Interviewer: The starting design is a nanobody against a bacterial ArsR/SmtB family metalloregulatory transcription factor.

Target: MKLLIEQLLDMLKALSDKTRFRIFWILQKADAELCVCEIIDALDENQYNVSRHLKILKFSGLVKERKQGKFVYYSISRAGTKVYQALLDMVSSISDKQLPYDAYRLKQRLARRVNGRCVIGMH

Starting binder: EVQLQASGGGLVQAGGSLRLSCAASRSDLRYRRRGWYRQAPGKQRELVASISSYGFTVYPDSVKGRFAISRDNAENTVYLQMNSLKPEDTAVYYCNTGDYGGEQFWGQGTQVTVSS

Folding the sequences together gives this model.
């Protein structure tokens, strides 16, 4: 069992990168699972770079991964601690105006879902 | 057992308005993305509107500016205000929760018919 301060520091280190912050931010805005393709498209980023950052976020405990068939999904982990909730509140304070292209591209991907699920791979 | 209760559908003339509502019985659903999808004959259920627990909304271009989704977390209910309705909006409308951990819940459909 890891001490609360160590858990916090791990999460803060993971969020101190702009790309990882953007990934966590769009996952919170989606308030749902996103497939990796949706994450790549929302950030308009390189697939290898996004995958590397997703691993770091997963190992920090900020996000969780679910594999199903050919799709890999990520979501915020919702750890239920006061520390985790405070981090969510901090990230949510960053408005769409601060990341307008990420917000726009995320909305475009979510609008394409069929039966509530991702059906379109990478563009 | 039904987790989501949709209501408010009906027949309306083109240019008219309808308001759909979707009440959820499980309290944890107030912390999940909620949405409306519609299915016309021969088509898949496609997104009409969705809203996160933090108020982040998504609309396809076909309804943007005409439809507005809102939520009341105290009532655990989401609403879809549909204005300037067109015959093309005729469909069965379904409310759902967002896909979270591979789990979605769907309400029963409510028919919206827009006559010309």
């Amino acid at each position: 069992m890891k001490l609360l301060i160590e858990q916090l520091l791990d999460m803060l280190k993971a969020l101190s990168d702009k790309t990882r912050f953007r990934i966590f931010w769009i996952l919170q805005k989606a308030d749902a699972e996103l497939c990796v393709c949706e994450i790549i498209d929302a950030l308009d980023e390189n697939q290898y770079n996004v995958s590397r950052h997703l691993k770091i976020l997963k190992f920090s405990g900020l996000v969780k991964e679910r594999k199903q068939g050919k799709f890999v999904y990520y979501s915020i982990s919702r750890a239920g601690t006061k520390v985790y909730q405070a981090l969510l509140d901090m990230v949510s304070s960053i408005s769409d105006k601060q990341l307008p292209y990420d917000a726009y591209r995320l909305k475009q991907r979510l609008a394409r879902r069929v039966n509530g699920r991702c059906v379109i791979g990478m563009h | 057992e039904v987790q989501l209760q949709a209501s408010g559908g009906g027949l309306v003339q083109a240019g008219g308005s309808l308001r759909l509502s979707c009440a959820a019985s499980r309290s944890d659903l107030r912390y999940r993305r909620r949405g409306w999808y519609r299915q016309a004959p021969g088509k898949q259920r496609e997104l009409v509107a969705s809203i996160s627990s933090y108020g982040f909304t998504v609309y396809p271009d076909s309804v943007k500016g005409r439809f507005a989704i809102s939520r009341d977390n105290a009532e655990n209910t989401v609403y879809l205000q549909m204005n300037s309705l067109k015959p093309e909006d005729t469909a069965v409308y379904y409310c759902n929760t967002g896909d979270y951990g591979g789990e979605q819940f769907w309400g029963q459909g409510t028919q919206v018919t827009v006559s010309s």

Numbering each chain sequentially, how does the binder sit?

Designer: Its CDR1 and CDR2 meet the target around Asp31, while binder Phe56 and Val58 rest against the helix bearing target Lys107. CDR3 reaches target Glu33 and Arg78, and the framework lies along the target's Val114–Gly116 loop. All structures and binding effects here are model predictions, so experiments could show something different.

Interviewer: Would p.Val58Ile with p.Gly101Ile likely compromise the binder's hold?

Designer: Yes, likely severely. Binder Val58 nestles against target Lys107, Leu110 and Ala111, and Gly101 grazes target Glu33 and Arg66. The variant has no reliable pose. Added bulk may crowd either site.

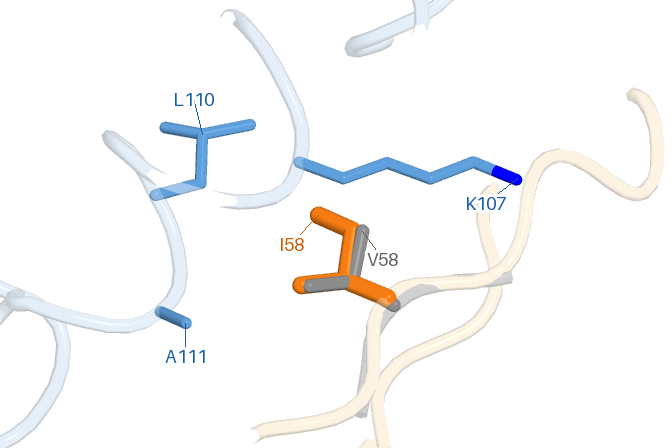
The p.Val58Ile edit beside target Lys107, Leu110 and Ala111, with the old side chain gray, the new one orange and target residues blue. These views use one predicted model apiece and draw its polar contacts as dashes; the text follows the consensus of the predictions, so the two can differ.

Interviewer: What's the verdict on p.Tyr31Trp with p.Phe56Lys?

Designer: Unfavorable: much weaker predicted binding, with no settled placement. Binder Tyr31 only brushes the target, but Phe56 lies against target Lys29, Asp96, Ala103, Leu106 and Lys107. Replacing that ring with a positive charge among lysines is the likelier problem.

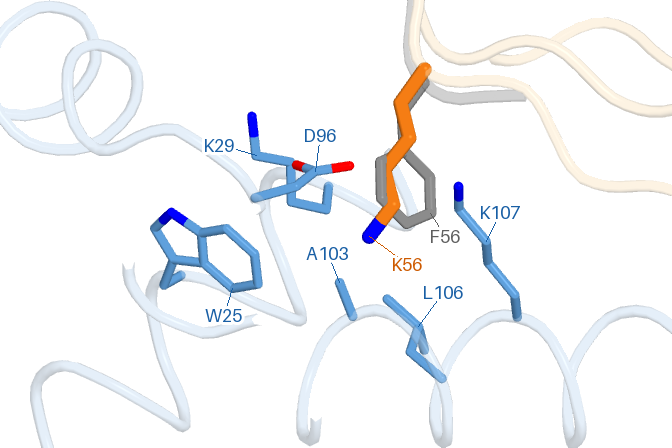
The p.Phe56Lys edit, overlaid on the earlier pose, near target Lys29, Leu106 and Lys107.

Interviewer: Is p.Ser52Tyr with p.Thr57Ile tolerated without loss of affinity?

Designer: No, predicted affinity falls sharply and the pose becomes uncertain. In CDR2, Ser52 sits against target Asp31, while Thr57 hardly reaches target Lys107. A tyrosine ring may not fit where serine does.

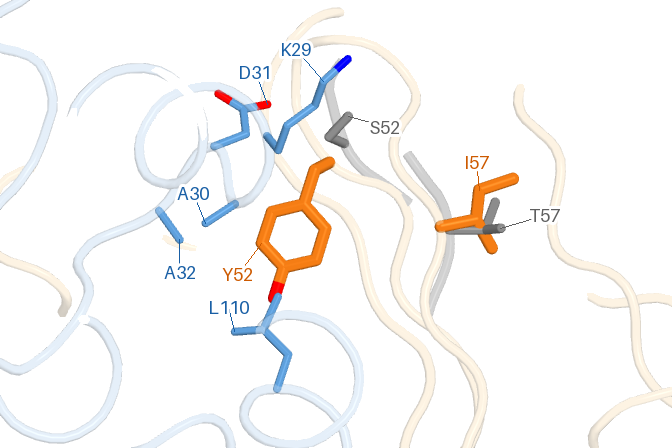
The p.Ser52Tyr and p.Thr57Ile edits, overlaid on the earlier pose, with target Asp31 and Leu110.

Interviewer: Would p.Phe56Ser with p.Tyr100Leu loosen the hold?

Designer: Yes, it likely would. Binder Ser56 keeps no consistent contact. In CDR3, Tyr100 lies against target Ala32 and Ser75 and hydrogen-bonds to Arg78, whereas Leu100 meets target Asp41, Gln108 and Arg112 in a different pose. Losing both rings may unseat the binder.

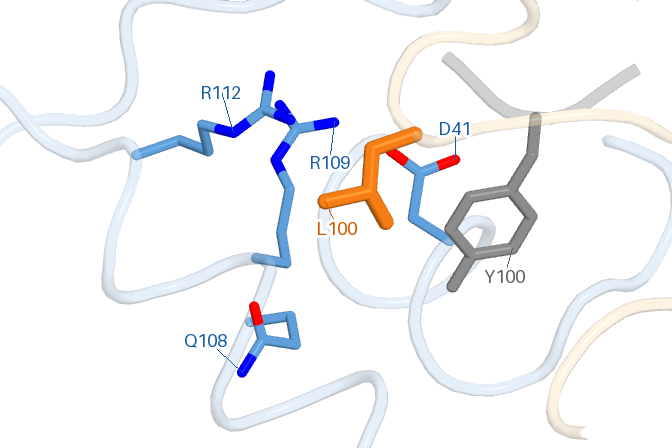
The p.Tyr100Leu edit near target Asp41, Gln108 and Arg112, with the old binder overlaid on the new pose.

Interviewer: What's the verdict on p.Ser53Tyr with p.Tyr100Ser?

Designer: Unfavorable: far weaker modelled binding, without a dependable pose. Binder Ser53 hydrogen-bonds to target Asp31 through both backbone and side chain, which tyrosine probably cannot mimic. Tyr100's ring goes too, so the blame cannot be divided.

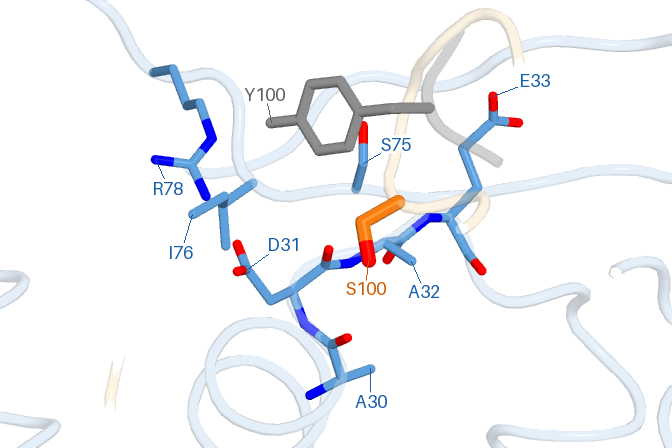
The p.Tyr100Ser edit, overlaid on the earlier pose, near target Ala32, Ser75 and Arg78.

Interviewer: Does affinity survive p.Val58Phe with p.Asp99Arg?

Designer: No, much of the predicted affinity is lost, along with any clear pose. Binder Asp99 forms a salt bridge with target Arg117, although it also lies near acidic Glu33. Arginine could turn that bridge into repulsion, and phenylalanine may overfill Val58's site.

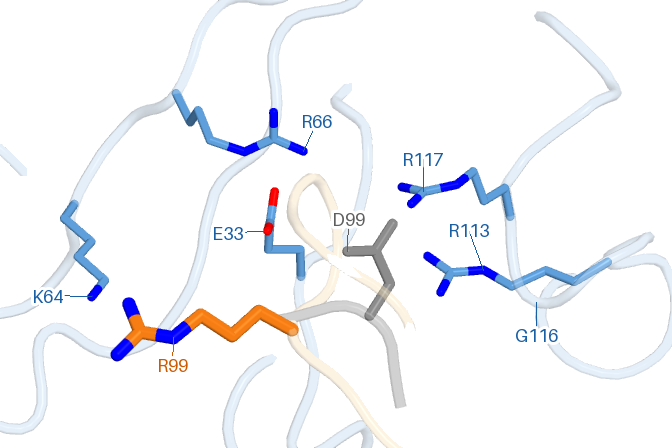
The p.Asp99Arg edit, overlaid on the earlier pose, near target Glu33 and Arg117.

Interviewer: Would p.Arg33Ile with p.Ser52His compromise the hold?

Designer: Very likely, and badly; no convincing complex emerges. In CDR1, Arg33 hydrogen-bonds to the backbone of target Lys29 and Ala30, which isoleucine's side chain cannot do. Histidine also puts a ring in binder Ser52's place against target Asp31.

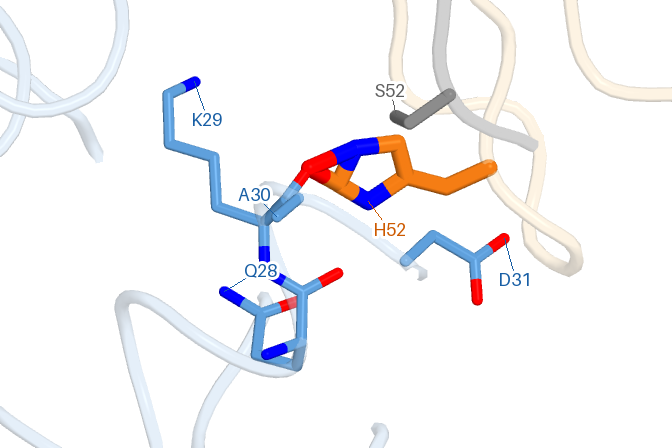
The p.Ser52His edit beside target Lys29, Ala30 and Asp31.

Interviewer: What's the verdict on p.Asp99Ser with p.Gln104His?

Designer: Unfavorable: a large predicted loss, with the placement unresolved. Serine gives up binder Asp99's salt bridge to target Arg117. CDR3's Gln104 hydrogen-bonds to the backbone of target Asn115 and touches Gly116, a reach that the stiffer histidine may not reproduce.

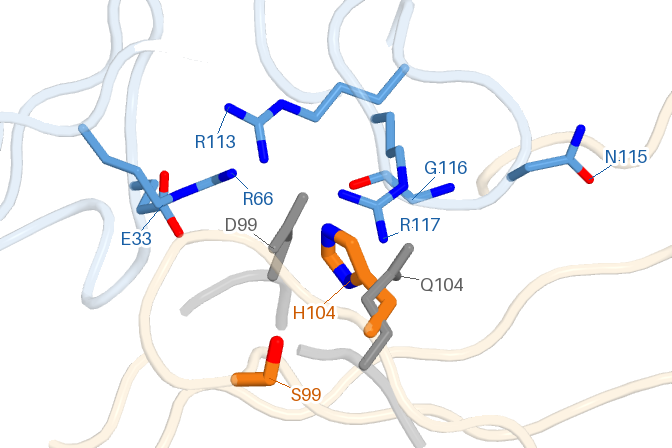
The p.Asp99Ser and p.Gln104His edits, overlaid on the earlier pose, near target Asn115, Gly116 and Arg117.

Interviewer: Is p.Ser53Arg with p.Tyr100Trp tolerated?

Designer: No, computed affinity drops steeply and no pose is trustworthy. Arginine might seem suited to target Asp31, but it probably overshoots the short hydrogen bonds binder Ser53 makes. Tryptophan also adds bulk beside target Arg78.

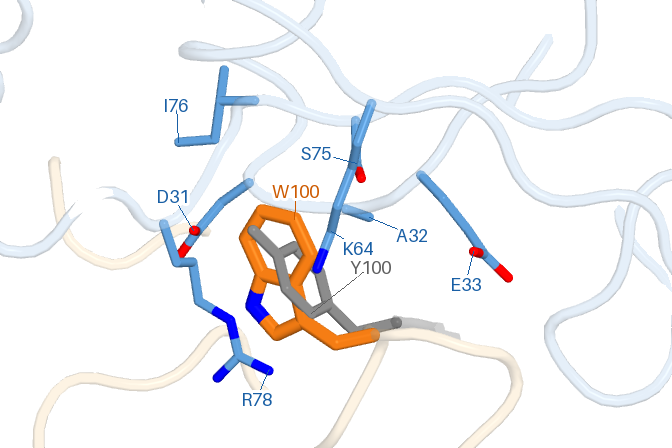
The p.Tyr100Trp edit near target Ala32, Ser75 and Arg78.

Interviewer: Would p.Tyr54Asn with p.Tyr100Glu compromise the hold?

Designer: Unlikely; the hold would probably tighten. Binder Glu100 forms salt bridges with target Lys64 and Arg78, replacing tyrosine's packing and hydrogen bond. That charge match plausibly outweighs the losses: binder Asn54 only skims target Gln28, where tyrosine rested, and binder Arg33 loses contact with target Asp31. This becomes the best design so far.

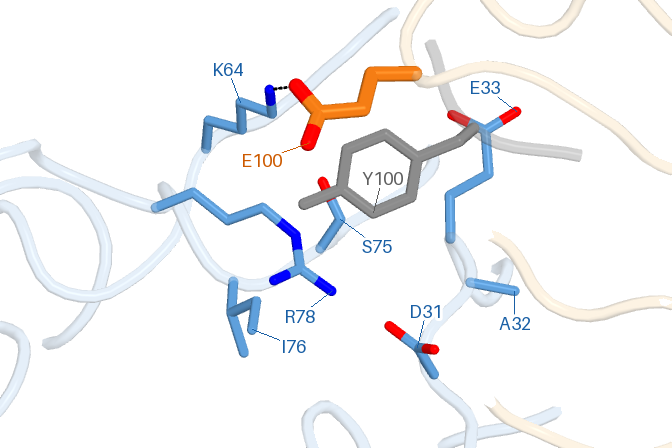
The p.Tyr100Glu edit near target Lys64 and Arg78.

Interviewer: Building on that, what's the verdict on p.Arg32Gly with p.Glu100Ser?

Designer: Favorable: stronger predicted binding. Glycine removes a CDR1 positive charge close to target Arg78. Binder Ser100 gives up the salt bridges but touches Arg78 and makes a backbone hydrogen bond to target Lys64. Binder Arg33 regains target Asp31, and framework Trp106 picks up target Gly116. Relieved repulsion may explain the gain, though neither edit is isolated. Both carry forward.

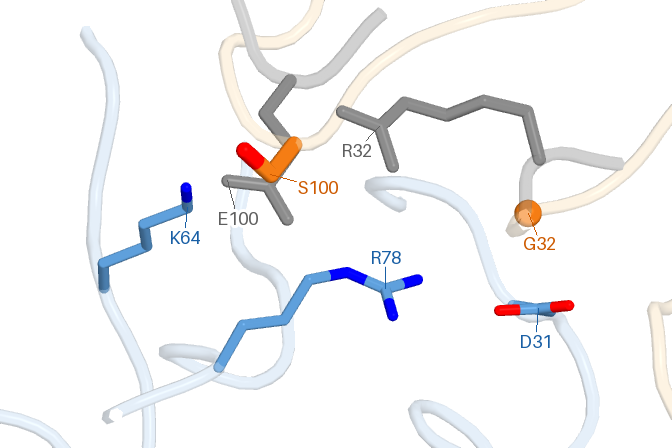
The p.Glu100Ser and p.Arg32Gly edits near target Asp31, Lys64 and Arg78.

Interviewer: Is p.Arg33Lys with p.Gln104Leu tolerated?

Designer: No, predicted affinity is greatly reduced, and the pose is in doubt. Lysine keeps binder Arg33's charge but lacks the branched tip suited to the backbone of target Lys29 and Ala30. Leucine cannot supply binder Gln104's hydrogen bond to target Asn115.

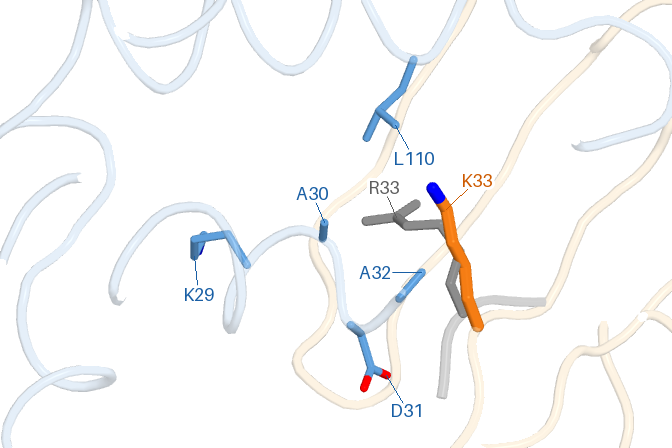
The p.Arg33Lys edit beside target Lys29, Ala30 and Asp31.

Interviewer: Would p.Ser53Thr with p.Ser100Tyr weaken the hold?

Designer: Yes, it likely would. Binder Thr53 preserves the hydrogen bonds to target Asp31. Tyr100 trades the bond to target Lys64 for bonds to Asp31 and Arg78, and binder Tyr31 gains packing, but framework Arg45 loses a backbone hydrogen bond to target Asn115. These contacts don't clearly explain the decline.

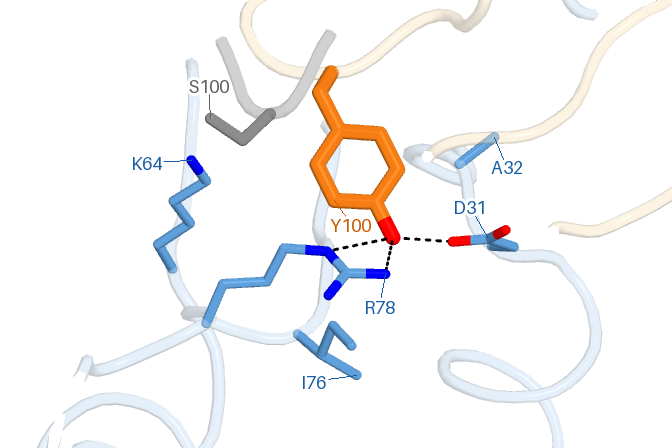
The p.Ser100Tyr edit near target Asp31, Ala32 and Arg78.

Interviewer: What's the verdict on p.Val58Asp with p.Gly102Gln?

Designer: Unfavorable: much weaker expected binding, with no credible pose. Aspartate pushes charge against target Leu110 and Ala111, which nearby Lys107 may not offset. Glutamine adds a side chain where CDR3's Gly102 skirts target Glu33, Arg66 and Arg117.

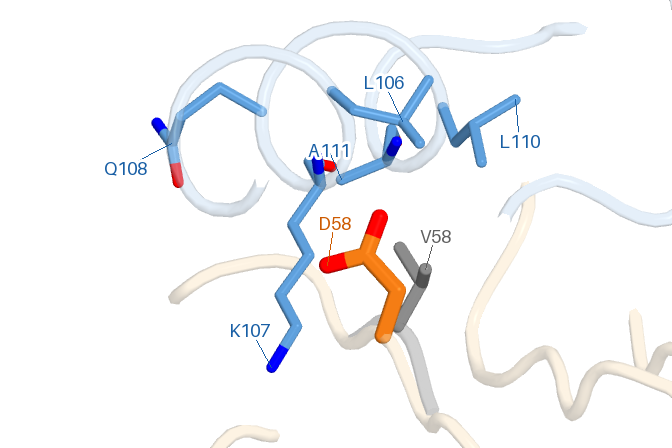
The p.Val58Asp edit, overlaid on the earlier pose, near target Lys107, Leu110 and Ala111.

Interviewer: Does affinity withstand p.Phe56His with p.Gln104Asn?

Designer: No, modelled affinity falls a long way and the binder finds no definite position. Histidine is more polar than binder Phe56, perhaps a poor match for target Leu106. Asparagine keeps binder Gln104's amide but may be too short to reach target Asn115.

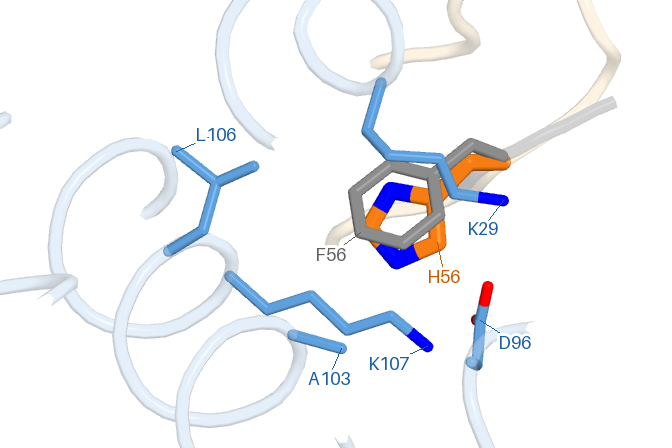
The p.Phe56His edit, overlaid on the earlier pose, near target Lys29, Leu106 and Lys107.

Interviewer: Would p.Arg34Met with p.Thr57Glu compromise the hold?

Designer: Unlikely; it would probably strengthen. CDR1 position 34 has no lasting target contact before or after, and binder Glu57, like threonine, only grazes target Lys107. Elsewhere, binder Arg30 gains a salt bridge with target Asp31 and rests against Arg78 despite their like charges, while binder Arg33 loses its packing against Asp31. The benefit looks indirect, perhaps from a less positive binder facing a basic surface. This is now the best design so far.

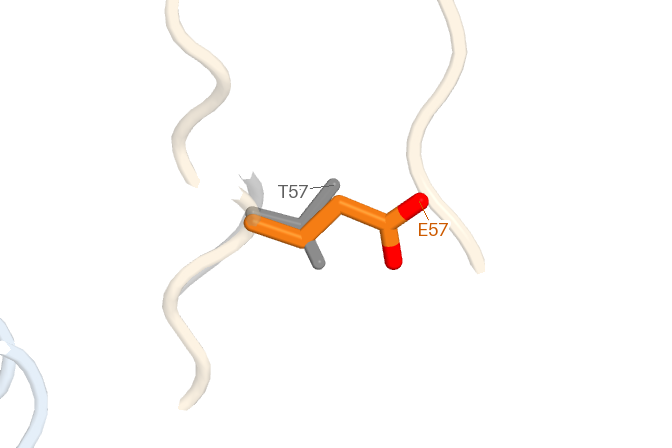
The p.Thr57Glu edit, with no target residue close enough to be drawn.

Interviewer: From there, what's the verdict on p.Gly32Arg with p.Phe56Tyr?

Designer: Unfavorable: far weaker predicted binding and no assured pose. Binder Gly32 lightly touches target Asp31, and arginine there may revive the repulsion with target Arg78. Tyrosine adds a hydroxyl where binder Phe56 meets target Ala103 and Leu106. Either could be responsible.

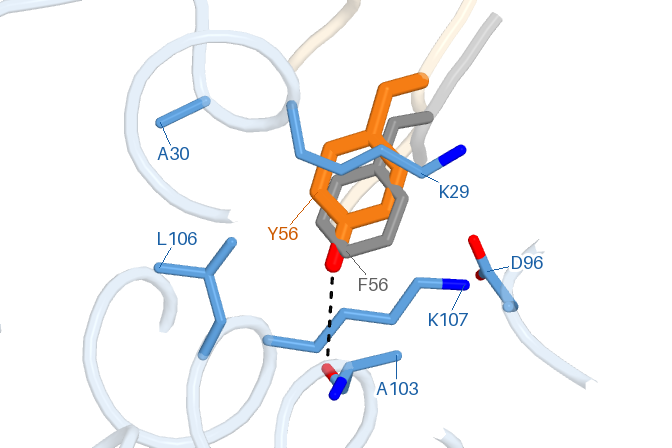
The p.Phe56Tyr edit near target Lys29, Ala103 and Leu106.

Interviewer: Is p.Val58Arg with p.Ser100Tyr tolerated?

Designer: No, a large loss of affinity is predicted, and the placement is unclear. Arginine brings length and positive charge to binder Val58's site beside target Lys107. Tyrosine may also disturb the backbone hydrogen bond that binder Ser100 now makes to target Ser75.

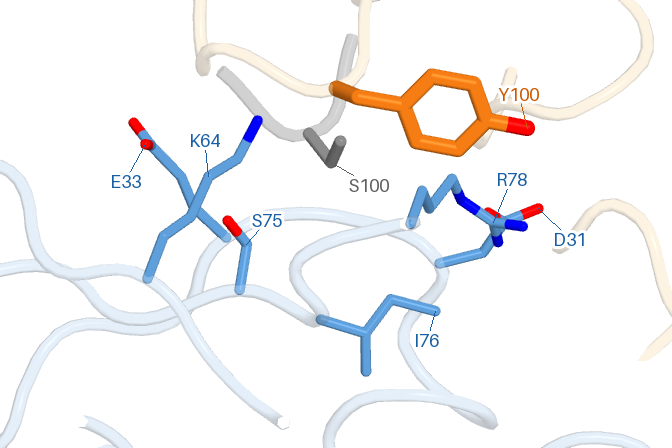
The p.Ser100Tyr edit, overlaid on the earlier pose, near target Lys64, Ser75 and Arg78.

Interviewer: Would p.Ser52Lys with p.Phe56Asn compromise the hold?

Designer: Yes, likely by a wide margin, leaving no firm pose. Lysine could pair with target Asp31 but may be too long for binder Ser52's spot. Asparagine removes the ring lying against target Lys29, Ala103, Leu106 and Lys107.

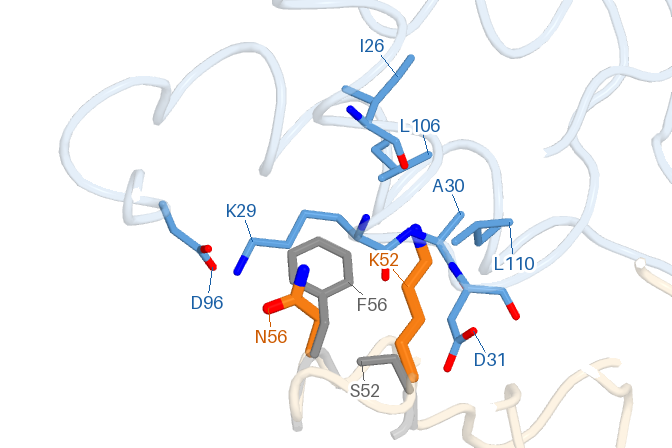
The p.Phe56Asn and p.Ser52Lys edits, overlaid on the earlier pose, near target Lys29, Asp31 and Leu106.

Interviewer: Which design comes out best overall?

Designer: The one carrying p.Arg32Gly, p.Arg34Met, p.Tyr54Asn, p.Thr57Glu and p.Tyr100Ser. It is predicted to bind far better than the start, with a confidently modelled interface.

Final binder: EVQLQASGGGLVQAGGSLRLSCAASRSDLRYGRMGWYRQAPGKQRELVASISSNGFEVYPDSVKGRFAISRDNAENTVYLQMNSLKPEDTAVYYCNTGDSGGEQFWGQGTQVTVSS

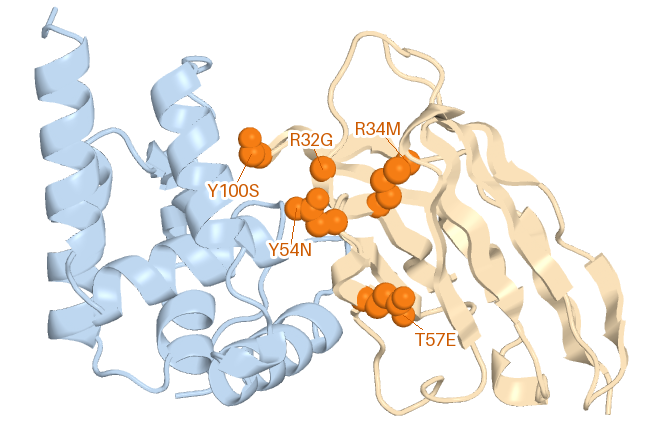
The whole final complex, with the target pale blue, the binder pale orange and side chains that differ from the start as orange spheres.

Interviewer: So what does this target want from a binder?

Designer: Edits come in pairs, so preferences at single positions are inferences. Around target Lys29–Asp31, the predictions favor binder Arg33 for backbone hydrogen bonds, small serines at 52 and 53, and Arg30 for a salt bridge. Against the target's Ala103–Ala111 helix, they favor the nonpolar ring of Phe56 and the compact Val58; every variant replacing either fares worse.

Along the target's Arg113–Gly116 loop, they favor keeping binder Gln104 and framework Tyr37, Gln44, Arg45, Leu47 and Trp106, although those framework residues are never varied. Binder Asp99 and the glycines at 101 and 102 also seem worth keeping. Near target Lys64 and Arg78, binder position 100 does best with serine or glutamate, given suitable accompanying edits.

The predictions disfavor bulk at binder positions 52, 53, 58 and 100, and polar replacements at 56 and 58. They also lean against arginine at binder 32 and 34, where shedding positive charge accompanies the gains.